Engineer: A tryptophan, the bulkiest of side chains, sits in a helix at the site we are examining on an HPr-rel-A system PqqD family protein from Noviherbaspirillum. The binder is a nanobody, numbered sequentially rather than by an antibody scheme.

The target sequence is: MQWRIIDENALQLRFWDGEFVVYNALSGDIHVLDERAAHILQALQQAPADVLSLVQRFAIEWQCEPSDDLQQEIEMTVSDMHALALVERA

The starting nanobody is: QVQLQESGGGLVQAGGSLRLSCAASGSTSSISSMGWYRQAPGKEREFVAAIFSIGVTDYADSVKGRFTISRDNAKNTVYLQMNSLKPEDTAVYYCAVRLWRDDEYSYWGQGTQVTVSS

In silico complex, binder last:
């Protein structure tokens, strides 16, 4: 199952007052993301991806094992972003 | 392990410009952000600017509109373009790197002196 951002022109990611923030121009909403969530969102802005491919990439970049725990973290983050209308199934 | 090499400091008249560079080597694929701090004599080290690997930037209020941070990912090098320099910008500028797995900047350069004469 691939994931993608809702619209490449709708999301603006910024750093404000020590936090990562995404503005969604379609909804008018602003969401605070932790740095790992911002990293996942930015990866999906570059290209649609499935969770397995994100696990392989971020295991390297985050210097951790491509474990079931990492997969669960990424799945939960993508699910949370989907619930916030930041990403959709592609 | 990350090693940092700063360059580009020097003496410049007020209103002038300088460009600092910081090249990172070692475990560079795990860098979450690279940035610049500065320390003037008798003062504490203060944040200047950072660029995150995800592409966003952050600046201290005192340098916004005058300084621009950028990154060449292929060379793992960050640049600090400093325009409209003021005597209060005089300091030793330090490059710093933070990894994704760390909460704080843990790799620091030796520093490069920037002196702005009036």
């Amino acid at each position: 199952m691939q994931w993608r951002i809702i619209d490449e022109n709708a999301l603006q990611l910024r750093f404000w007052d020590g936090e990562f923030v995404v503005y969604n121009a379609l909804s008018g909403d602003i969401h605070v993301l932790d740095e790992r969530a911002a990293h996942i969102l930015q990866a999906l802005q570059q290209a649609p991806a499935d969770v397995l491919s994100l696990v392989q990439r971020f295991a390297i970049e985050w210097q951790c094992e491509p474990s079931d725990d990492l997969q669960q973290e990424i799945e939960m983050t993508v699910s949370d972003m989907h619930a916030l209308a930041l990403v959709e199934r592609a | 392990q990350v090693q940092l090499q700063e360059s580009g400091g020097g003496l410049v008249q007020a209103g002038g410009s300088l460009r600092l560079s910081c090249a990172a080597s070692g475990s560079t694929s795990s860098i979450s952000s690279m940035g610049w701090y500065r320390q003037a004599p008798g003062k504490e080290r203060e944040f200047v600017a950072a660029i995150f690997s995800i592409g966003v930037t952050d600046y201290a209020d005192s340098v916004k509109g005058r300084f621009t941070i950028s990154r060449d990912n292929a060379k793992n090098t960050v640049y600090l373009q400093m325009n409209s320099l003021k005597p209060e910008d005089t300091a030793v500028y330090y490059c710093a790197v933070r990894l994704w797995r760390d909460d704080e900047y843990s790799y620091w350069g030796q520093g490069t002196q920037v002196t702005v004469s009036s």

Analyst: Every structure and effect here is predicted, with no binding measurements behind it. Each trial makes one or more swaps in the template, meaning the best design so far, and is compared with it.

Engineer: The first trial is S32K in CDR1, where the serine has no steady contact with the target. Does it improve binding, or is it a liability?

Analyst: It's predicted to be a large liability. The model cannot place this variant confidently, so there are no contacts to explain why.

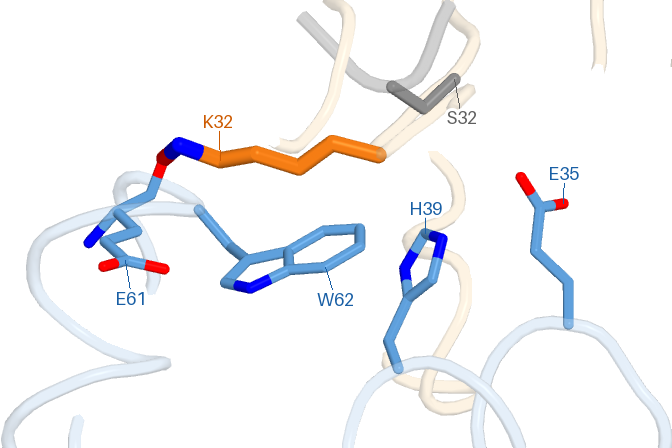
S32K near target E35, H39, E61 and W62, with old side chains gray, new ones orange and target residues blue. These views use one predicted model apiece and draw its polar contacts as dashes; a bond that most other predictions lack is treated as absent in the text.

Engineer: Next come S30T in CDR1 and D58P in CDR2, neither replacing a residue with a steady contact. Where does that variant stand?

Analyst: Behind the template in predicted binding. Neither new residue engages the target, so contacts don't account for the decline.

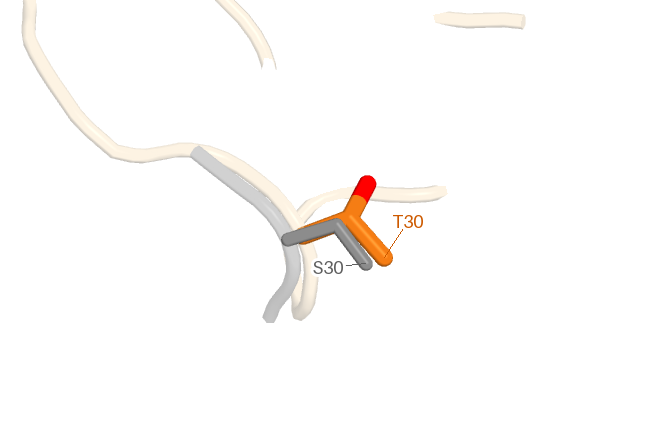
S30T, with the old binder overlaid on the new pose and no target residue close enough to draw.

Engineer: What's the verdict on S29I with S32P? Neither CDR1 serine holds a contact.

Analyst: Very unfavourable in the prediction, with no reliable pose. Proline restricts the backbone and isoleucine adds bulk, so either might disturb the loop.

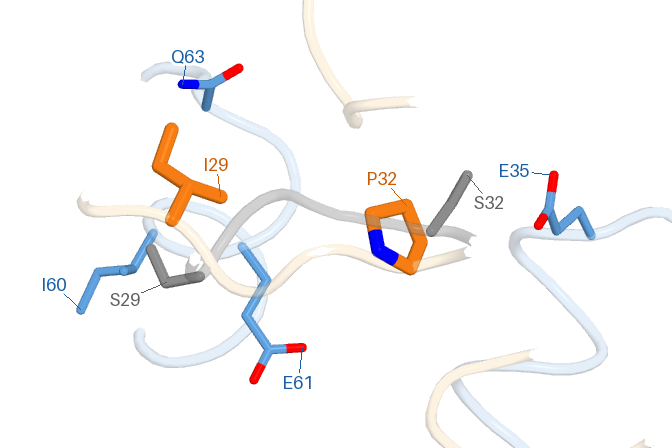
S29I and S32P overlaid on the template's pose, near target E35, I60, E61 and Q63.

Engineer: S32D and the CDR2 swap I54L also replace residues without steady contacts. Does this variant bind more poorly than the template, or more strongly?

Analyst: Far more poorly, by prediction, and its placement is uncertain. An aspartate might be repelled by the target's E35, but the swaps can't be separated here.

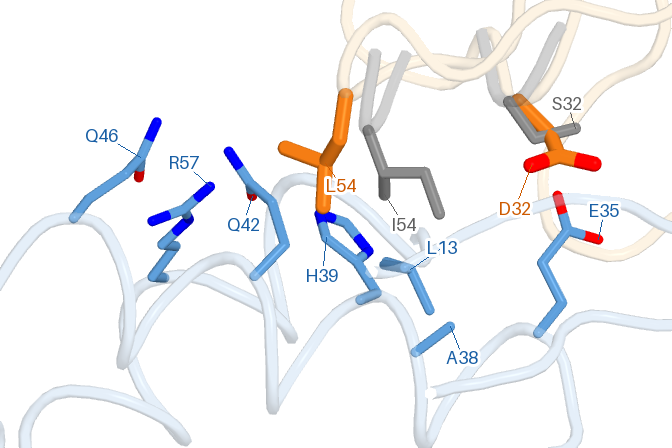
S32D and I54L overlaid on the template's pose, near target residues including L13, E35, H39 and Q42.

Engineer: V56P changes a CDR2 valine with no lasting hold on the target. Is it an improvement or a liability?

Analyst: A large predicted improvement, and it becomes the template. The pose shifts, and P56 lies against the target's strand residues L13, R14, F15 and F20. The binder's I54 also picks up target L13, and its R101 gains a hydrogen bond to target Q63. Proline's compact ring probably suits this largely hydrophobic patch, and its rigidity may steady CDR2.

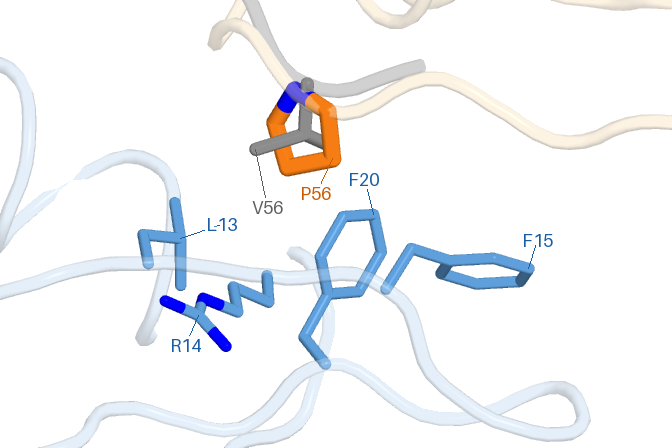
V56P beside target L13, R14, F15 and F20.

Engineer: Now S30T with S32K. In this template, S30 hydrogen-bonds to the backbone of target E61 and rests on Q63, while S32 grazes E35. Where does the pair stand?

Analyst: Ahead in predicted binding, so both swaps join V56P in the template. T30 sits against E61 and Q63 without that hydrogen bond. K32 contacts E35 and forms a salt bridge with it, while the binder's R98 loses its own bridge to E35.

Both swaps appeared in losing trials earlier, so the pose that comes with P56 plausibly gives them something to reach. Neither can take the credit alone.

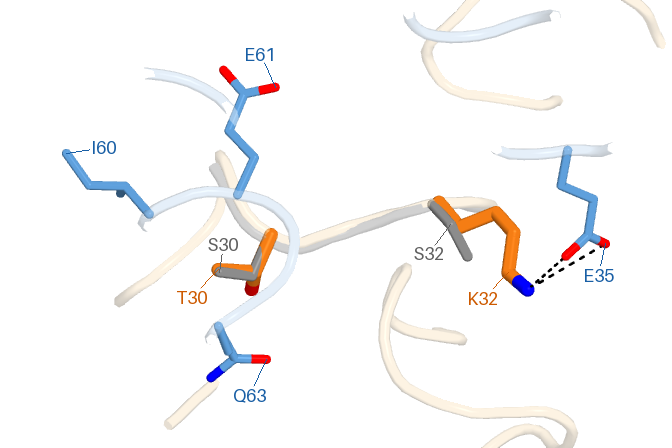
S30T and S32K beside target E35, I60, E61 and Q63.

Engineer: What's the verdict on T30G with W100P? T30 contacts target E61 and Q63, and W100 in CDR3 lies against E35, H39 and W62.

Analyst: Unfavourable, with much weaker predicted binding and no dependable pose. Glycine removes one side chain, and proline replaces a broad aromatic face with a small ring. Either loss of surface could matter.

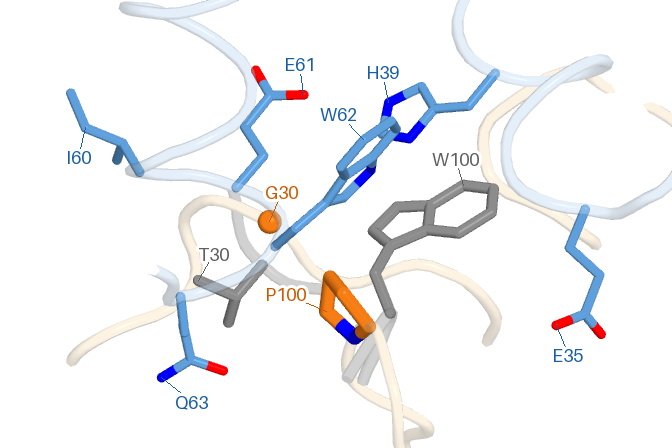
T30G and W100P overlaid on the template's pose, near target E35, H39, I60, E61, W62 and Q63.

Engineer: Take I54L with T57S in CDR2. I54 nestles among target L13, F20, A38, H39 and Q42, while T57 just brushes F15. Is binding weaker, stronger or comparable?

Analyst: It's predicted to be weaker. L54 keeps the same neighbours and adds a hydrogen bond from its backbone to Q42, S57 still brushes F15, and the binder's R98 regains its salt bridge with E35. Those gains don't explain the decline.

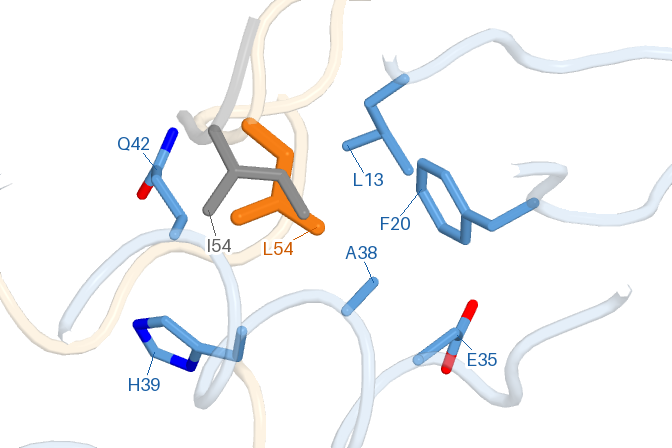
I54L beside target L13, F20, E35, A38, H39 and Q42.

Engineer: T30S and I54R change the threonine on target E61 and Q63 and the isoleucine in that same pocket. Do they help or hurt?

Analyst: They hurt badly in the prediction, leaving no trustworthy pose. A long, charged arginine seems ill suited to a pocket lined by L13, F20 and A38, though T30S may contribute.

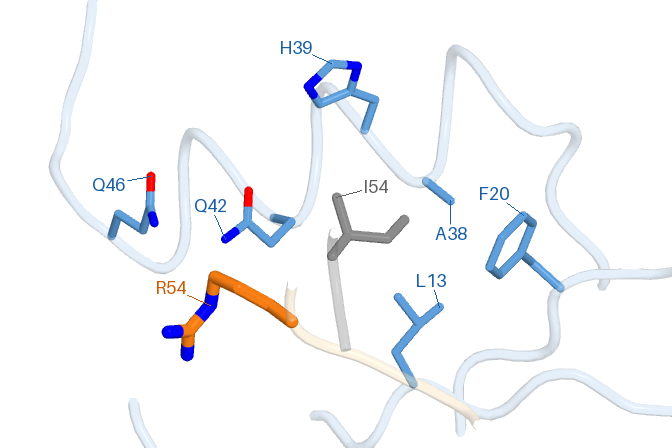
I54R overlaid on the template's pose, near target L13, F20, A38, H39, Q42 and Q46.

Engineer: Where does P56W with W100H stand? P56 covers target L13, R14, F15 and F20, and W100 meets E35, H39 and W62.

Analyst: Far behind in predicted binding, without a settled pose. Tryptophan may be too big for the proline's place, and histidine may cover too little of the helices. This trial can't distinguish the two.

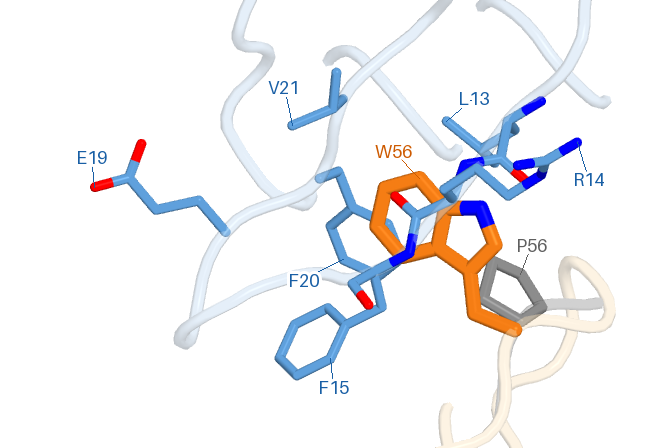
P56W overlaid on the template's pose, near target L13, R14, F15, E19, F20 and V21.

Engineer: S29 lightly touches target I60 and E61. What's the verdict on S29R?

Analyst: Strongly unfavourable, as modelled, and the variant can't be placed reliably. Arginine could in principle pair with E61, but a nearby opposite charge is no guarantee. Perhaps the loop has little room for a larger residue here.

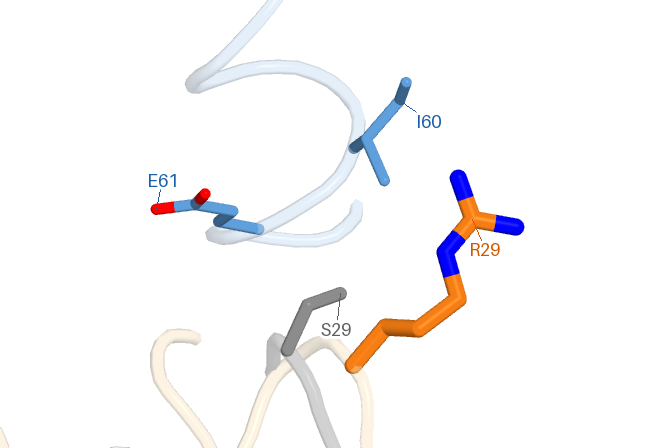
S29R overlaid on the template's pose, near target I60 and E61.

Engineer: F52 in CDR2 rests against the target's F15 and F20. Does F52Y bind more poorly than the template, or more strongly?

Analyst: Much more poorly, the prediction says. The pose shifts, Y52 contacts target W16 instead, and the binder's R101 loses its hydrogen bond to Q63. Tyrosine adds only a hydroxyl, so the spot beside those two phenylalanines probably lacks space or a partner for a polar group.

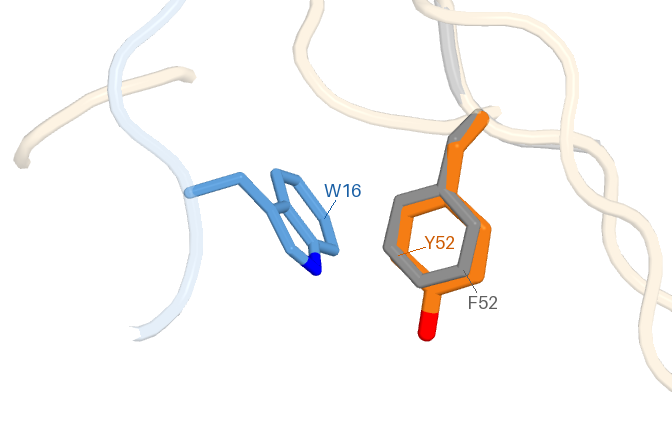
F52Y beside target W16, with the old binder overlaid on the new pose.

Engineer: Now W100H alone, replacing the tryptophan that spans target E35, H39 and W62. Is it an improvement or a liability?

Analyst: A severe predicted liability, with no credible pose. The smaller, more polar ring likely can't reproduce tryptophan's packing. Since this swap suffices to lose the pose, its earlier pairing tells us little about P56W.

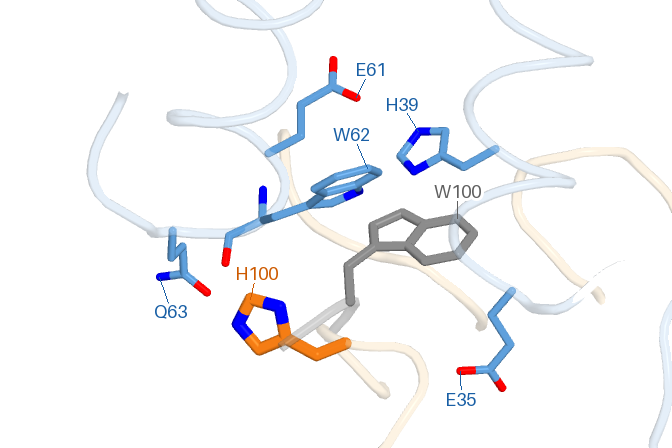
W100H overlaid on the template's pose, near target E35, H39, E61, W62 and Q63.

Engineer: T30H comes with L99Q in CDR3. T30 lies on target E61 and Q63, and L99 only skims Q63. Where does this variant stand?

Analyst: Far behind the template in the prediction. H30 keeps both contacts and adds a hydrogen bond to the backbone of target I60, while Q99 has no steady contact. Those changes hardly explain so large a drop. The leucine may help shape CDR3, but neither swap is isolated.

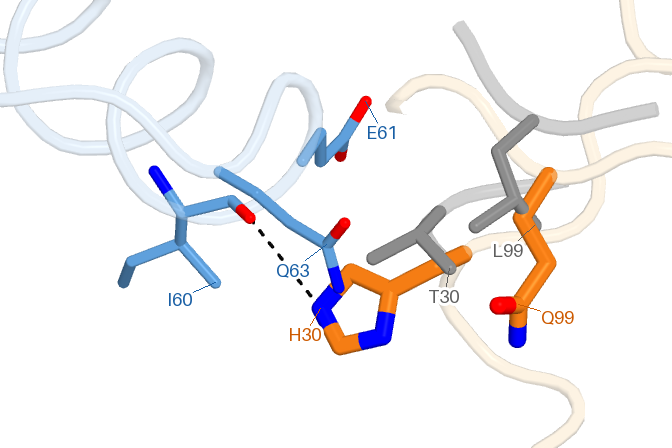
T30H and L99Q beside target I60, E61 and Q63.

Engineer: What's the verdict on K32V with F52L? K32 has the salt bridge to target E35, and F52 contacts F15 and F20.

Analyst: Unfavourable, with a steep fall in predicted binding and an uncertain pose. Valine cannot form the salt bridge and leucine lacks the aromatic ring, so either could be responsible.

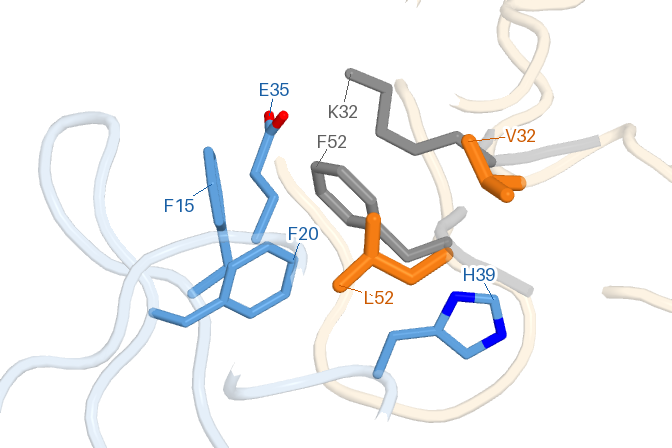
K32V and F52L overlaid on the template's pose, near target F15, F20, E35 and H39.

Engineer: Consider I54L by itself, at the isoleucine among target L13, F20, A38, H39 and Q42. Is binding weaker, stronger or comparable?

Analyst: Far weaker, by prediction. Leucine again keeps all those neighbours and makes the backbone hydrogen bond to Q42, so the contacts offer no explanation. Isoleucine branches closer to the backbone, which may suit the pocket or the loop better. The loss is milder when T57S is present, possibly through the R98 salt bridge seen in that variant.

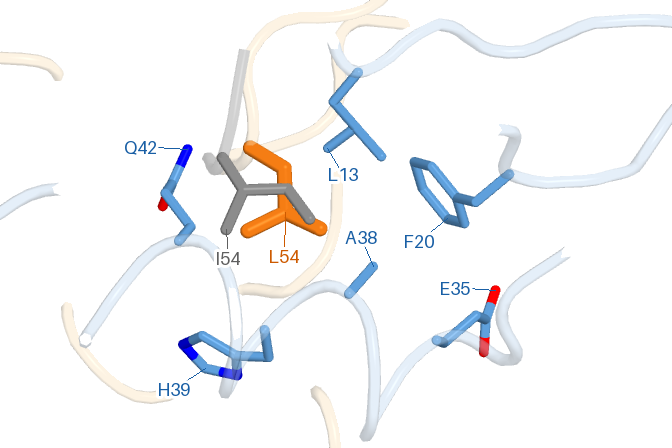
I54L beside target L13, F20, E35, A38, H39 and Q42.

Engineer: I54S changes that same pocket residue, and D58F replaces an aspartate lying against target F15. Does the pair help or hurt?

Analyst: It's predicted to hurt greatly, and no firm pose emerges. Serine would probably leave the pocket underfilled, though the bulky phenylalanine could also be at fault.

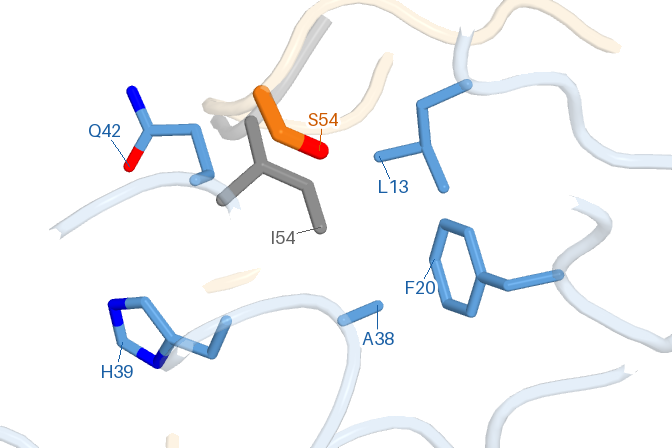
I54S overlaid on the template's pose, near target L13, F20, A38, H39 and Q42.

Engineer: Where does S29T with R98N stand? S29 is in slight contact with target I60 and E61, as R98 in CDR3 is with E35.

Analyst: Far behind in computed binding, with the pose unresolved. Threonine may crowd position 29, as suspected for larger residues, or removing a positive charge near E35 may matter. Light contact evidently doesn't make a pair of positions safe to change.

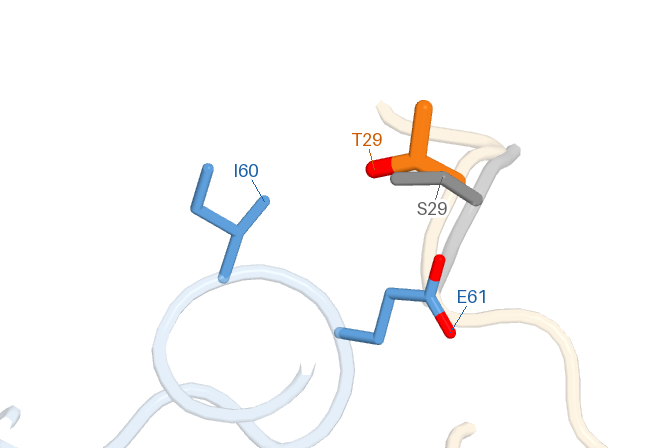
S29T overlaid on the template's pose, near target I60 and E61.

Engineer: What's the verdict on T30S with W100Y? T30 sits on target E61 and Q63, and W100 on E35, H39 and W62.

Analyst: Strongly unfavourable for predicted binding. S30 hydrogen-bonds to the backbones of I60 and E61 and still rests on Q63. Y100 hydrogen-bonds to H39 and lies against H39 and W62, but no longer against E35. The new bonds may not repay the lost packing, though the blame can't be divided between the swaps.

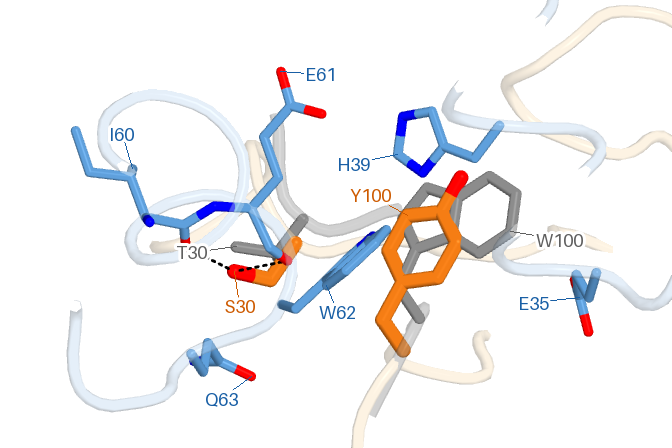
T30S and W100Y beside target E35, H39, I60, E61, W62 and Q63.

Engineer: Which design is best overall?

Analyst: The template carrying V56P, S30T and S32K. Its predicted binding is far better than the starting design's, and its interface is modelled with confidence.

Its sequence is: QVQLQESGGGLVQAGGSLRLSCAASGSTSTIKSMGWYRQAPGKEREFVAAIFSIGPTDYADSVKGRFTISRDNAKNTVYLQMNSLKPEDTAVYYCAVRLWRDDEYSYWGQGTQVTVSS

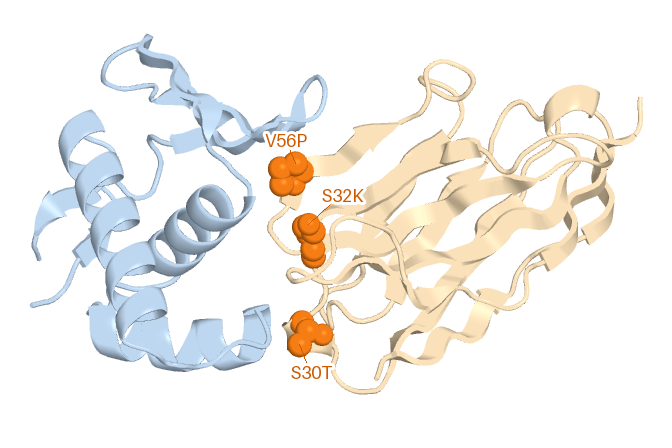
The whole final complex, with the target pale blue, the binder pale orange and the side chains that differ from the start as orange spheres.

Engineer: So what does this target want from a binder?

Analyst: The predictions favor close hydrophobic packing from CDR2. That means a compact, rigid proline at 56 on the target's L13, R14, F15 and F20, a phenylalanine at 52 against F15 and F20, and an isoleucine at 54 between those strands and the helix bearing A38, H39 and Q42. The binder's D58 adds a contact with F15.

Along the helices and neighbouring loop, they favor a broad tryptophan at 100 across the target's E35, H39 and W62, and an arginine at 101 hydrogen-bonding to Q63. A positive lysine at 32 pairs with E35 and a small threonine at 30 rests on E61 and Q63, though those two are favored only together and with P56 present.

The clearest things to avoid are F52Y, I54L, W100H and S29R, each predicted to weaken binding greatly on its own. Even conservative swaps can be costly here, and the predictions repeatedly favor the existing packing over variants that add hydrogen bonds.